An antibody approaching this site on a DUF4242 domain-containing protein from the Terrabacteria group faces two kinds of chemistry. One loop is crowded with aspartates, which are costly to pull out of water, while oily and aromatic side chains lie among and around them. The binder has to suit both at once.

The target sequence: MARYLVIHTPIELEDTSVQVPARMAELARFAGAEDANPRWLKTWSPDLSDDRIFSLWDAERGAEIERVLLRFDFSTHMRMEALRVWEWGPEEVLASDTNVSVTSTE

The starting antibody Fv: VH: QVQLVESGGGLVKPGGSLRLSCAASGFISSAGRMTWIRQAPGQGLEWVSYIWLLLGISYYADSVKGRFTISRDNAKNSLFLQMNSLRVEDTAVYYCARIKEGKGLDVWGQGTTVTVSS VL: DIQMTQSPSSLSASVGDRVTITCRASQSVDDKLNWYQQKPGKAPKLLIYAASSLESGVPSRFSGSGSGTDFTLTISSLQPEDFATYYCQQLLSPNTMTFGQGTRLEIK

Modelled complex:
Amino acid sequence: MARYLVIHTPIELEDTSVQVPARMAELARFAGAEDANPRWLKTWSPDLSDDRIFSLWDAERGAEIERVLLRFDFSTHMRMEALRVWEWGPEEVLASDTNVSVTSTE
Amino acid sequence: QVQLVESGGGLVKPGGSLRLSCAASGFISSAGRMTWIRQAPGQGLEWVSYIWLLLGISYYADSVKGRFTISRDNAKNSLFLQMNSLRVEDTAVYYCARIKEGKGLDVWGQGTTVTVSS
Amino acid sequence: DIQMTQSPSSLSASVGDRVTITCRASQSVDDKLNWYQQKPGKAPKLLIYAASSLESGVPSRFSGSGSGTDFTLTISSLQPEDFATYYCQQLLSPNTMTFGQGTRLEIK
């Protein structure tokens, strides 16, 4: 299980396209459960002037995240870039004179 | 250029219902956000509701929660505001507007008037 | 919610005057502050976004400044077409939007 930061950018579409809204409630129930794999943990939205969103996932591979987003009609609205990440912060910096970064995915 | 035109305003008694429409002409990003803003006679601007078109996520001002519903047509050229349990204080000109990435409310309609009166 | 308070509520001025309108937020909104102009019987029009950026087609006599909680709209030399009501609006909170109560600018 790995931690992913996913950048979602709106897909530019022609006005002749018919779009089905993303099934956000179903996505949240499916991927938000504590035992979900892949598991959607959190999403950040910038202010109202920015249509990008940033989500945090636990998954075995980025492709699993993409498959879930496609299943719930999210991928037709937003393209994704999944970055495998390791979390670190002040606690890790201050804990020793080593440069170890640690991600806890429990 | 994008143009927005509201319709569906009128006179209605307290407790009644009314459905406002906002027709868009020109190109609106299907990823965008749309909002309703109202202005009571002689008063300032008050935000009512907005919807993120692609994700179907919507938000409401506390003054209208549970009474108003923002929605869109599946054809994506129209935005609606269903107003139920109308009160005299809902009397206003209602504007629809686009929220432009990096800016804000850059395109507004001309407004449609709702009057709630006995 | 973030409350936006404008000052003054109304203002009389002559063509050619320098006019200053202020907007105060109840908590920091960074630079996510817009200014709108509204003439009687018309829809509002975006003037300034991101506190100080001028919208396309807006005359350069309009300027905005500030960040955090205190913001100012300035008209350097008032023109006849500038008599209108001006509103500030915060865009920091993605769940709500709030406007100031408005400042009516009238011809003296």

All structures and binding effects here are computed, not measured, and may be mistaken. HC and LC mark the antibody's heavy and light chains, each numbered sequentially, and residues without either prefix belong to the target. Every candidate is built from and compared with the template, the best design so far. That is initially the starting Fv, which has no reliably modelled position on the target.

## Histidine in CDR-H1

What does HC Arg33His do? It is predicted to weaken binding. Histidine is shorter than arginine and usually uncharged, but neither design docks convincingly, so no contact can explain the difference.

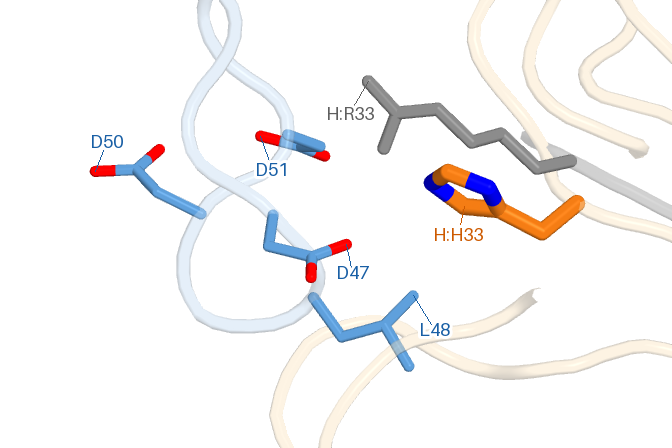
HC Arg33His near Asp47, Leu48, Asp50 and Asp51, with the old side chain gray, the new one orange and the target's residues blue. These views use one predicted model apiece and draw its polar contacts as dashes; some don't hold up in repeat predictions, and the text doesn't count them.

## Both third loops

How do HC Glu101His and LC Pro94Asn fare together? They are predicted to strengthen binding, and this candidate becomes the template.

A defined complex now emerges. HC His101 lies against Asp50, Asp51 and Arg52, hydrogen bonding to Asp50 and the backbone of Asp51. LC Asn94 grazes the stretch from Ser45 to Leu48. Removing a negative charge beside two aspartates plausibly helps, though the two changes share the credit.

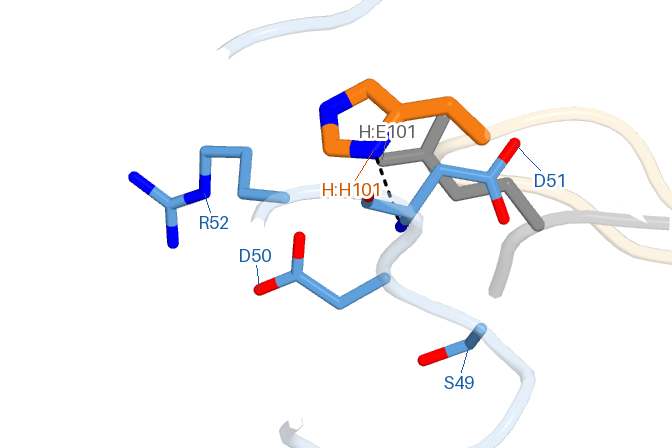
HC Glu101His with Ser49, Asp50, Asp51 and Arg52.

## Threonine and arginine

What about HC Ser29Thr in CDR-H1 with HC Gly102Arg in CDR-H3? Predicted binding is essentially unchanged, so the template stays.

HC Thr29 gives up the serine's faint contacts with Pro10, Ile11 and His77, and HC Phe27 comes away from Glu12 and Leu13. HC Arg102 keeps glycine's backbone hydrogen bond with Ser49, which needs no side chain, but brings a positive charge near Arg52.

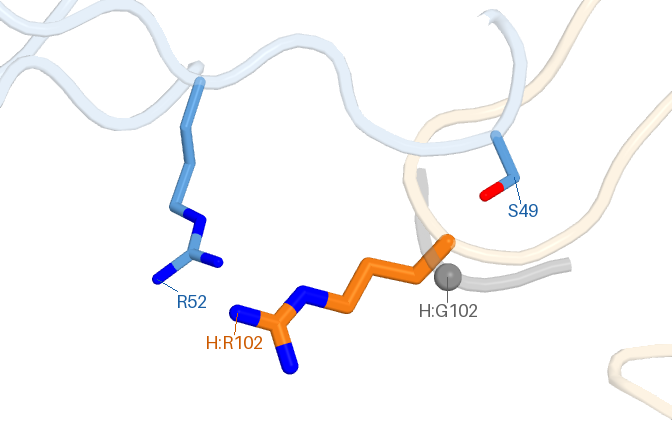
HC Gly102Arg with Ser49 and Arg52.

## Across the heavy-chain loops

Where do HC Phe27Lys, HC Trp52Leu and HC Lys103Leu lead? Binding is predicted to weaken sharply, and the model no longer settles on a complex.

In the template, HC Phe27 rests on Glu12, Leu13 and Gln19, HC Trp52 covers Ser45 and Ile53, and HC Lys103 only brushes Ser49. Losing two broad aromatic surfaces is a likely cause, though no change is tested alone.

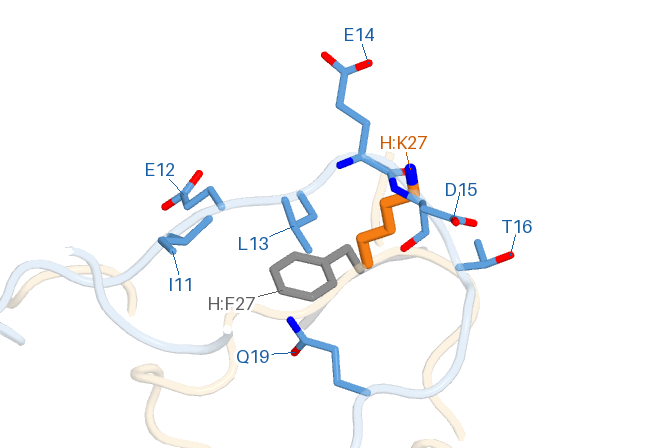
HC Phe27Lys laid onto the template's pose, with the target stretch from Ile11 to Thr16, and Gln19.

## Serine in CDR-H1

What follows from HC Gly32Ser alone? This change is predicted to weaken binding, leaving the docking uncertain. The glycine makes only glancing contact with Asp51, which explains little. Perhaps the loop needs glycine's flexibility, or has no room for a side chain.

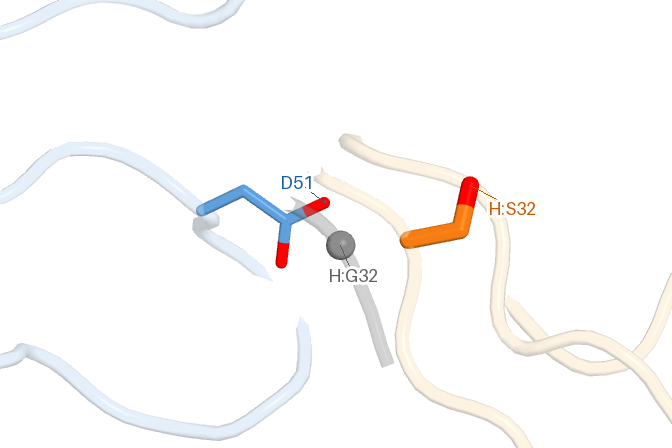
HC Gly32Ser beside Asp51.

## Two hydrophobic swaps

How does the template respond to HC Ile99Met and LC Leu91Phe? The pair is predicted to weaken binding, and no dependable complex forms.

Both original residues, one in each third loop, press against Leu48, and LC Leu91 also shares a backbone hydrogen bond with it. The replacements are still oily, so the trouble may be their shape.

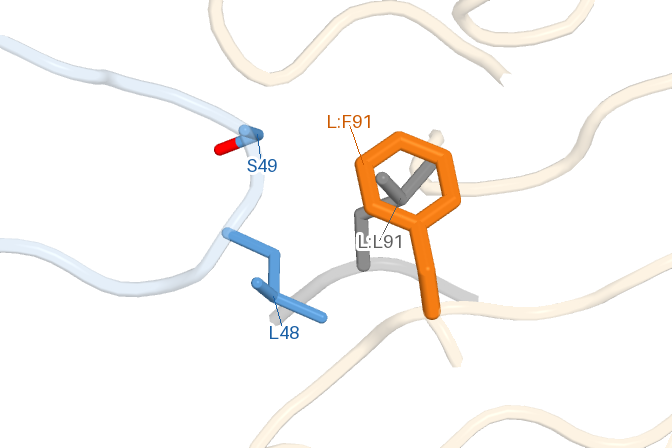
LC Leu91Phe with Leu48 and Ser49.

## Two serines

What happens with HC Ser30Asp and LC Ser93Lys? They are predicted to weaken binding greatly, with no clear placement on the target.

HC Ser30 in CDR-H1 sits against His77 and hydrogen bonds to it and Gln19, while LC Ser93 in CDR-L3 just skims Leu48. Aspartate cannot donate a hydrogen bond as a hydroxyl can, which may matter, although the lysine could also be responsible.

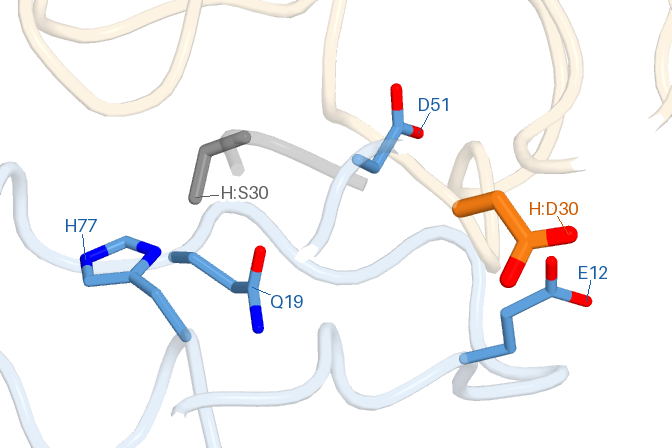
HC Ser30Asp laid onto the template's pose, with Glu12, Gln19, Asp51 and His77.

## A pair in CDR-H1

What is the effect of HC Gly26His with HC Arg33Val? Predicted binding weakens steeply, and the docking becomes unreliable.

HC Gly26 hardly reaches Thr16, but HC Arg33 lies along Leu48 and forms a salt bridge with Asp51. Arginine's hydrocarbon stem and charged tip suit that pair of neighbors. Valine has neither the reach nor the charge, making it the likelier culprit.

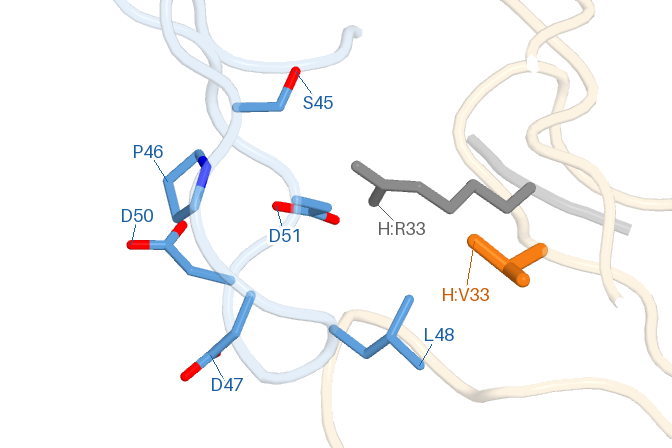
HC Arg33Val with the target loop from Ser45 to Asp51.

## Glutamine and methionine

How do HC Arg33Gln and HC Ile99Met compare with the template? They are predicted to weaken binding severely, and the complex is unresolved. Glutamine is long and polar but cannot form the salt bridge with Asp51. Both changes also replace residues that touch Leu48, so their effects cannot be separated.

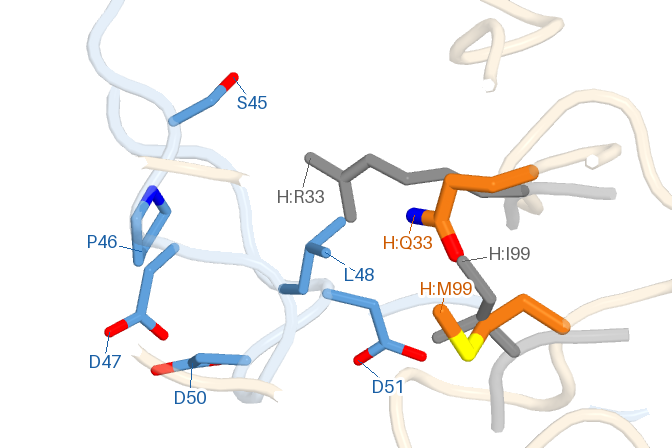
HC Arg33Gln and HC Ile99Met near Asp47, Leu48, Asp50 and Asp51.

## Glutamine and proline

And if HC Arg33Gln comes with LC Asn94Pro? This pairing is predicted to weaken binding too, though less severely, again without a trustworthy complex. It restores the starting proline where asparagine lightly touched Ser45 through Leu48. The missing charge opposite Asp51 is the common thread with the previous candidate.

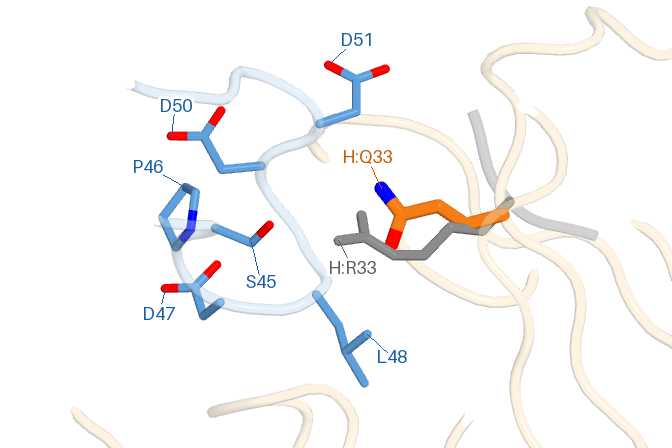
HC Arg33Gln near Asp47, Leu48, Asp50 and Asp51.

## One change per heavy-chain loop

What comes of HC Ser30Thr, HC Trp52Ser and HC Gly102Ile? The trio is predicted to weaken binding and cannot be placed with confidence.

Threonine retains a hydroxyl for Gln19 and His77, and isoleucine could in principle keep the backbone bond with Ser49, though both add branching. Serine cannot replace tryptophan's cover over Ser45 and Ile53, which is one plausible source of the loss.

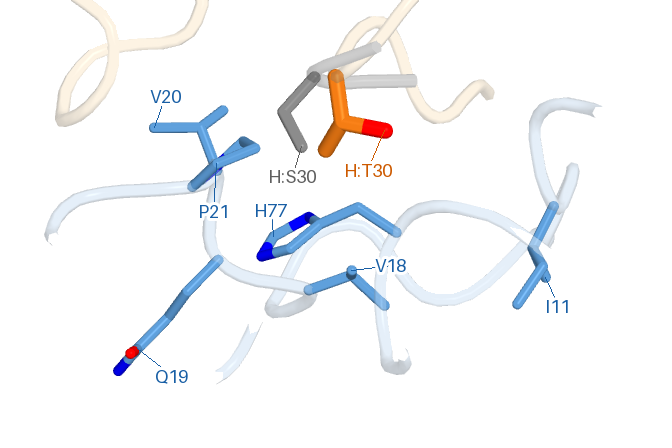
HC Ser30Thr with Ile11, Gln19 and His77.

## Phenylalanine in CDR-H2

What does HC Leu55Phe bring? It is predicted to strengthen binding greatly, and it becomes part of the template.

Leucine reached only Met24, whereas phenylalanine also meets Ile53 and Phe74. The larger ring appears to fill a hydrophobic patch, and here one change accounts for the gain.

Elsewhere, HC Arg33 and LC Asn94 gain hydrogen bonds to the backbones of Asp50 and Ser45 respectively, and HC Trp52 meets Asp51. HC Ser30 no longer packs against His77, nor HC His101 against Arg52.

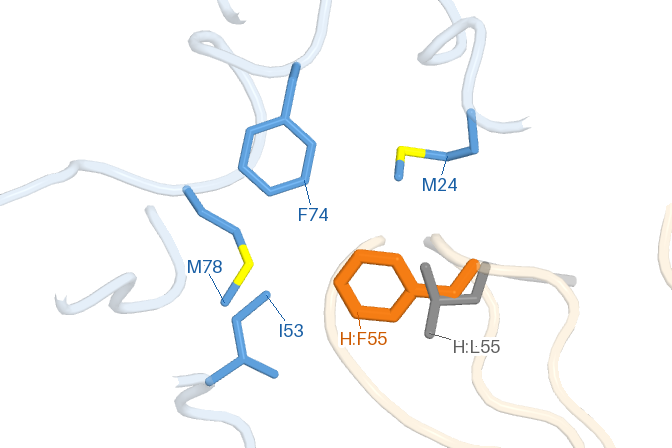
HC Leu55Phe with Met24, Ile53, Phe74 and Met78.

## Two tyrosines and an aspartate

How do HC Ser30Tyr, HC Arg33Asp and HC Ile99Tyr turn out? They are predicted to weaken binding drastically, with no settled complex.

Aspartate would put a negative charge where arginine paired with Asp51 and bonded to the Asp50 backbone. The tyrosines may add crowding, one where serine bonded to Gln19 and His77, the other where isoleucine now only grazes Leu48 and Asp51.

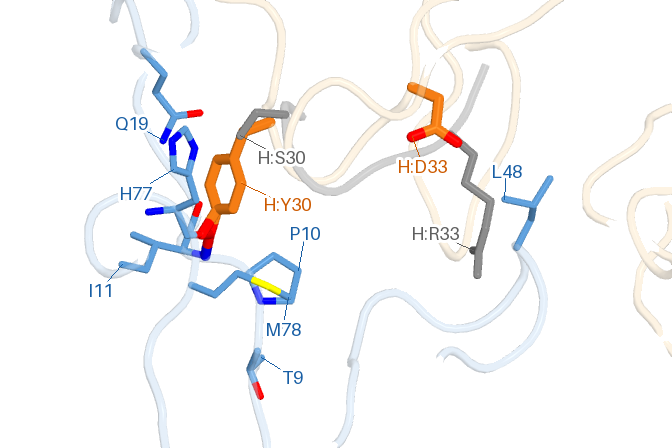
HC Ser30Tyr and HC Arg33Asp with Pro10, Gln19, Leu48 and His77.

## Neighbors in CDR-H2

What do HC Leu54Pro and HC Phe55Tyr do together? Binding is predicted to weaken markedly, although the antibody still docks.

Leucine touched Phe74, His77 and Met78, and proline keeps only His77. Tyrosine retains Met24, Ile53 and Phe74 and adds Met78. New contacts also form, including HC Asn74 with Pro21, so more touching need not mean a better prediction. Proline may distort the loop, or tyrosine's hydroxyl may be poorly suited to oily surroundings.

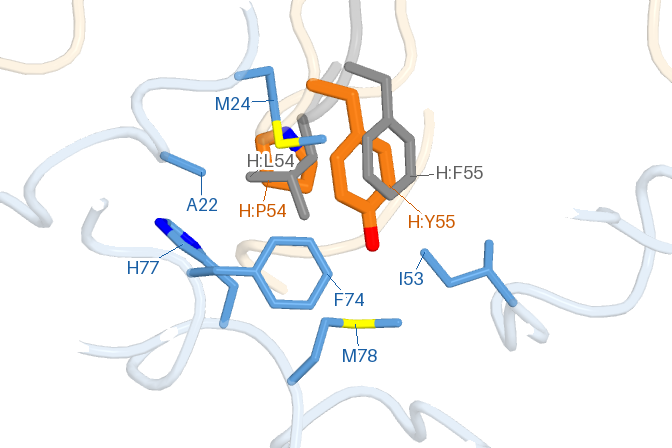
HC Leu54Pro and HC Phe55Tyr with Met24, Ile53, Phe74, His77 and Met78.

## Glutamate and asparagine

Where does HC Arg33Glu with LC Ser93Asn land? It is predicted to weaken binding heavily, and the docking is again doubtful. LC Ser93 has little contact with Leu48 to lose, so suspicion falls on swapping the salt bridge with Asp51 for likely repulsion. Every candidate that replaces HC Arg33 has fallen behind its template.

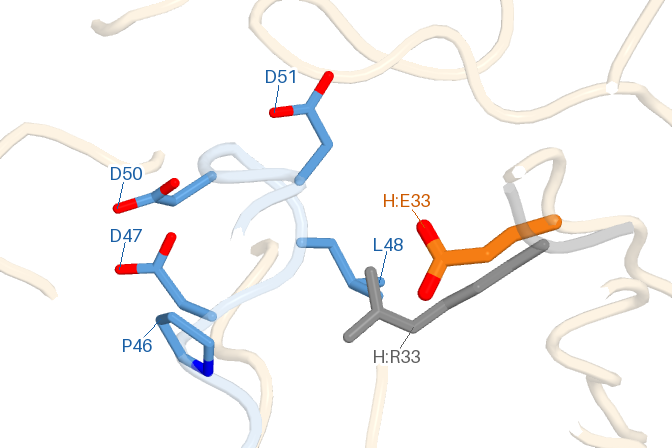
HC Arg33Glu with Asp47, Leu48, Asp50 and Asp51.

## Changes in three loops

What results from HC Phe27Asp, HC His101Asn and LC Ser93Met? The combination is predicted to weaken binding substantially.

HC Asp27 trades the ring's contacts with Glu12 and Leu13 for Asp15, another acid. HC Asn101 still touches Asp51 but loses its backbone bond and the contact with Asp50. LC Met93 brushes Asp47 instead of Leu48. LC Lys32 also loses its salt bridge with Asp47, so the damage appears widespread.

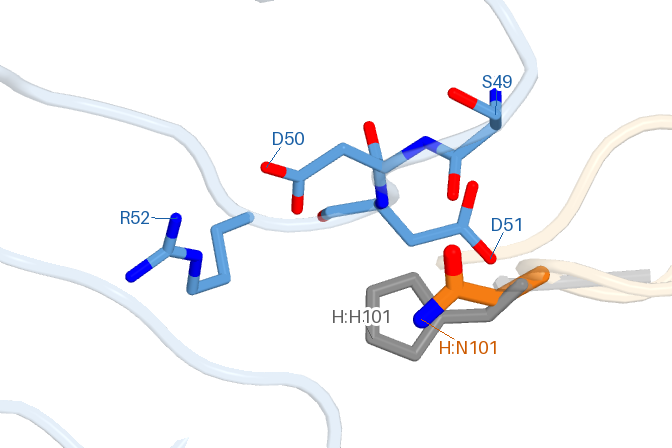
HC His101Asn with Ser49, Asp50, Asp51 and Arg52.

## Lysine in CDR-H3

What about HC His101Lys by itself? It is predicted to weaken binding.

Like asparagine, lysine stays against Asp51 but loses Asp50 and the hydrogen bond to the Asp51 backbone. The bonds from HC Ser30 to Gln19 and from HC Arg33 to Asp50 also disappear. Histidine's shape and bonding geometry seem to matter more here than a positive charge.

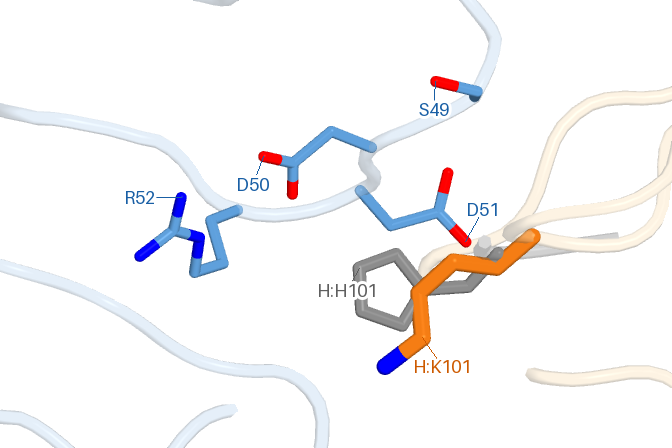
HC His101Lys with Ser49, Asp50, Asp51 and Arg52.

## CDR-H2 and CDR-L3

How do HC Tyr50Met, LC Leu92Ala and LC Thr96Tyr fare? Together they are predicted to strengthen binding, and all three enter the template.

Their own contacts scarcely change: HC Met50 rests on Leu48 as tyrosine did, LC Ala92 still skims Asp47, and LC Tyr96 still skims Leu48. LC Ser93 gains a backbone hydrogen bond with Leu48, while a few contacts lapse, including HC Arg33's bond to Asp50. The target loop may sit more comfortably, but the contacts do not clearly explain the gain.

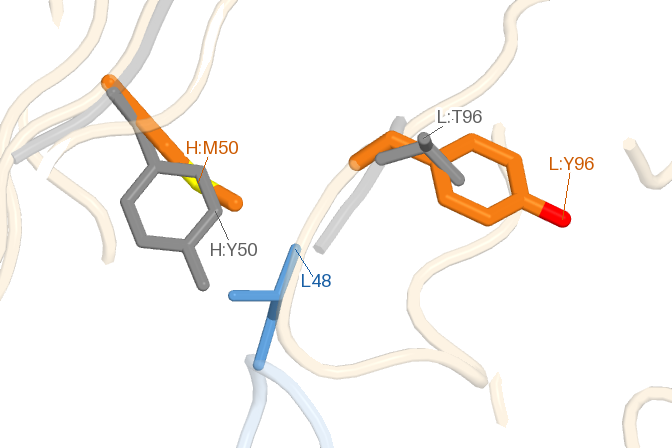
HC Tyr50Met and LC Thr96Tyr around Leu48.

## What the target asks of a binder

That candidate is the best overall, with a confidently modelled interface and far stronger predicted binding than the start. It carries HC Tyr50Met, HC Leu55Phe, HC Glu101His, LC Leu92Ala, LC Pro94Asn and LC Thr96Tyr.

Its sequence: VH: QVQLVESGGGLVKPGGSLRLSCAASGFISSAGRMTWIRQAPGQGLEWVSMIWLLFGISYYADSVKGRFTISRDNAKNSLFLQMNSLRVEDTAVYYCARIKHGKGLDVWGQGTTVTVSS VL: DIQMTQSPSSLSASVGDRVTITCRASQSVDDKLNWYQQKPGKAPKLLIYAASSLESGVPSRFSGSGSGTDFTLTISSLQPEDFATYYCQQLASNNYMTFGQGTRLEIK

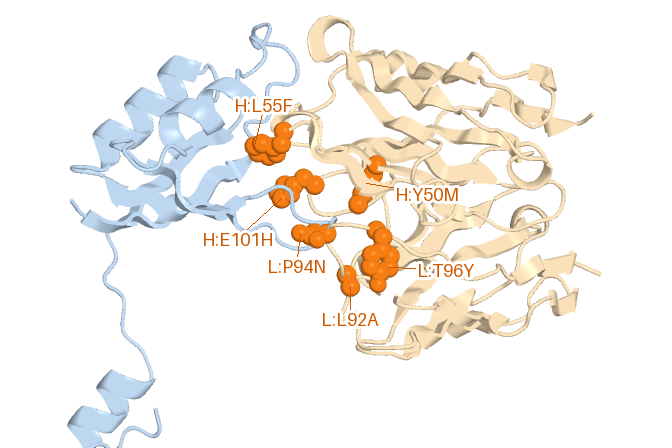
The whole final complex, with the target pale blue, the binder pale orange and side chains that differ from the start as orange spheres.

The predictions favor nonpolar bulk against Met24, Ile53, Phe74 and Met78. HC Phe55 has the clearest support, alongside HC Leu54 and HC Trp52, while HC Phe27 covers Leu13 farther away.

At the acidic loop, they favor specific partners: HC Arg33 and HC His101 at Asp51, and LC Lys32 at Asp47. Leu48 is enclosed by HC Arg33, HC Met50, LC Leu91 and LC Met97, and the backbones of LC Ser93 and HC Gly102 bond to Leu48 and Ser49. Small polar side chains complete the interface, with HC Ser30 bonding to Gln19 and His77, and LC Asn94 to Ser45.

The predictions argue against replacing HC Arg33, putting serine at HC position 32, or choosing lysine at HC position 101 simply for its charge. On the less direct evidence of combined changes, they also discourage acids facing the target's aspartates, loss of the aromatic rings at HC positions 27 and 52, and proline or added polarity at the hydrophobic patch.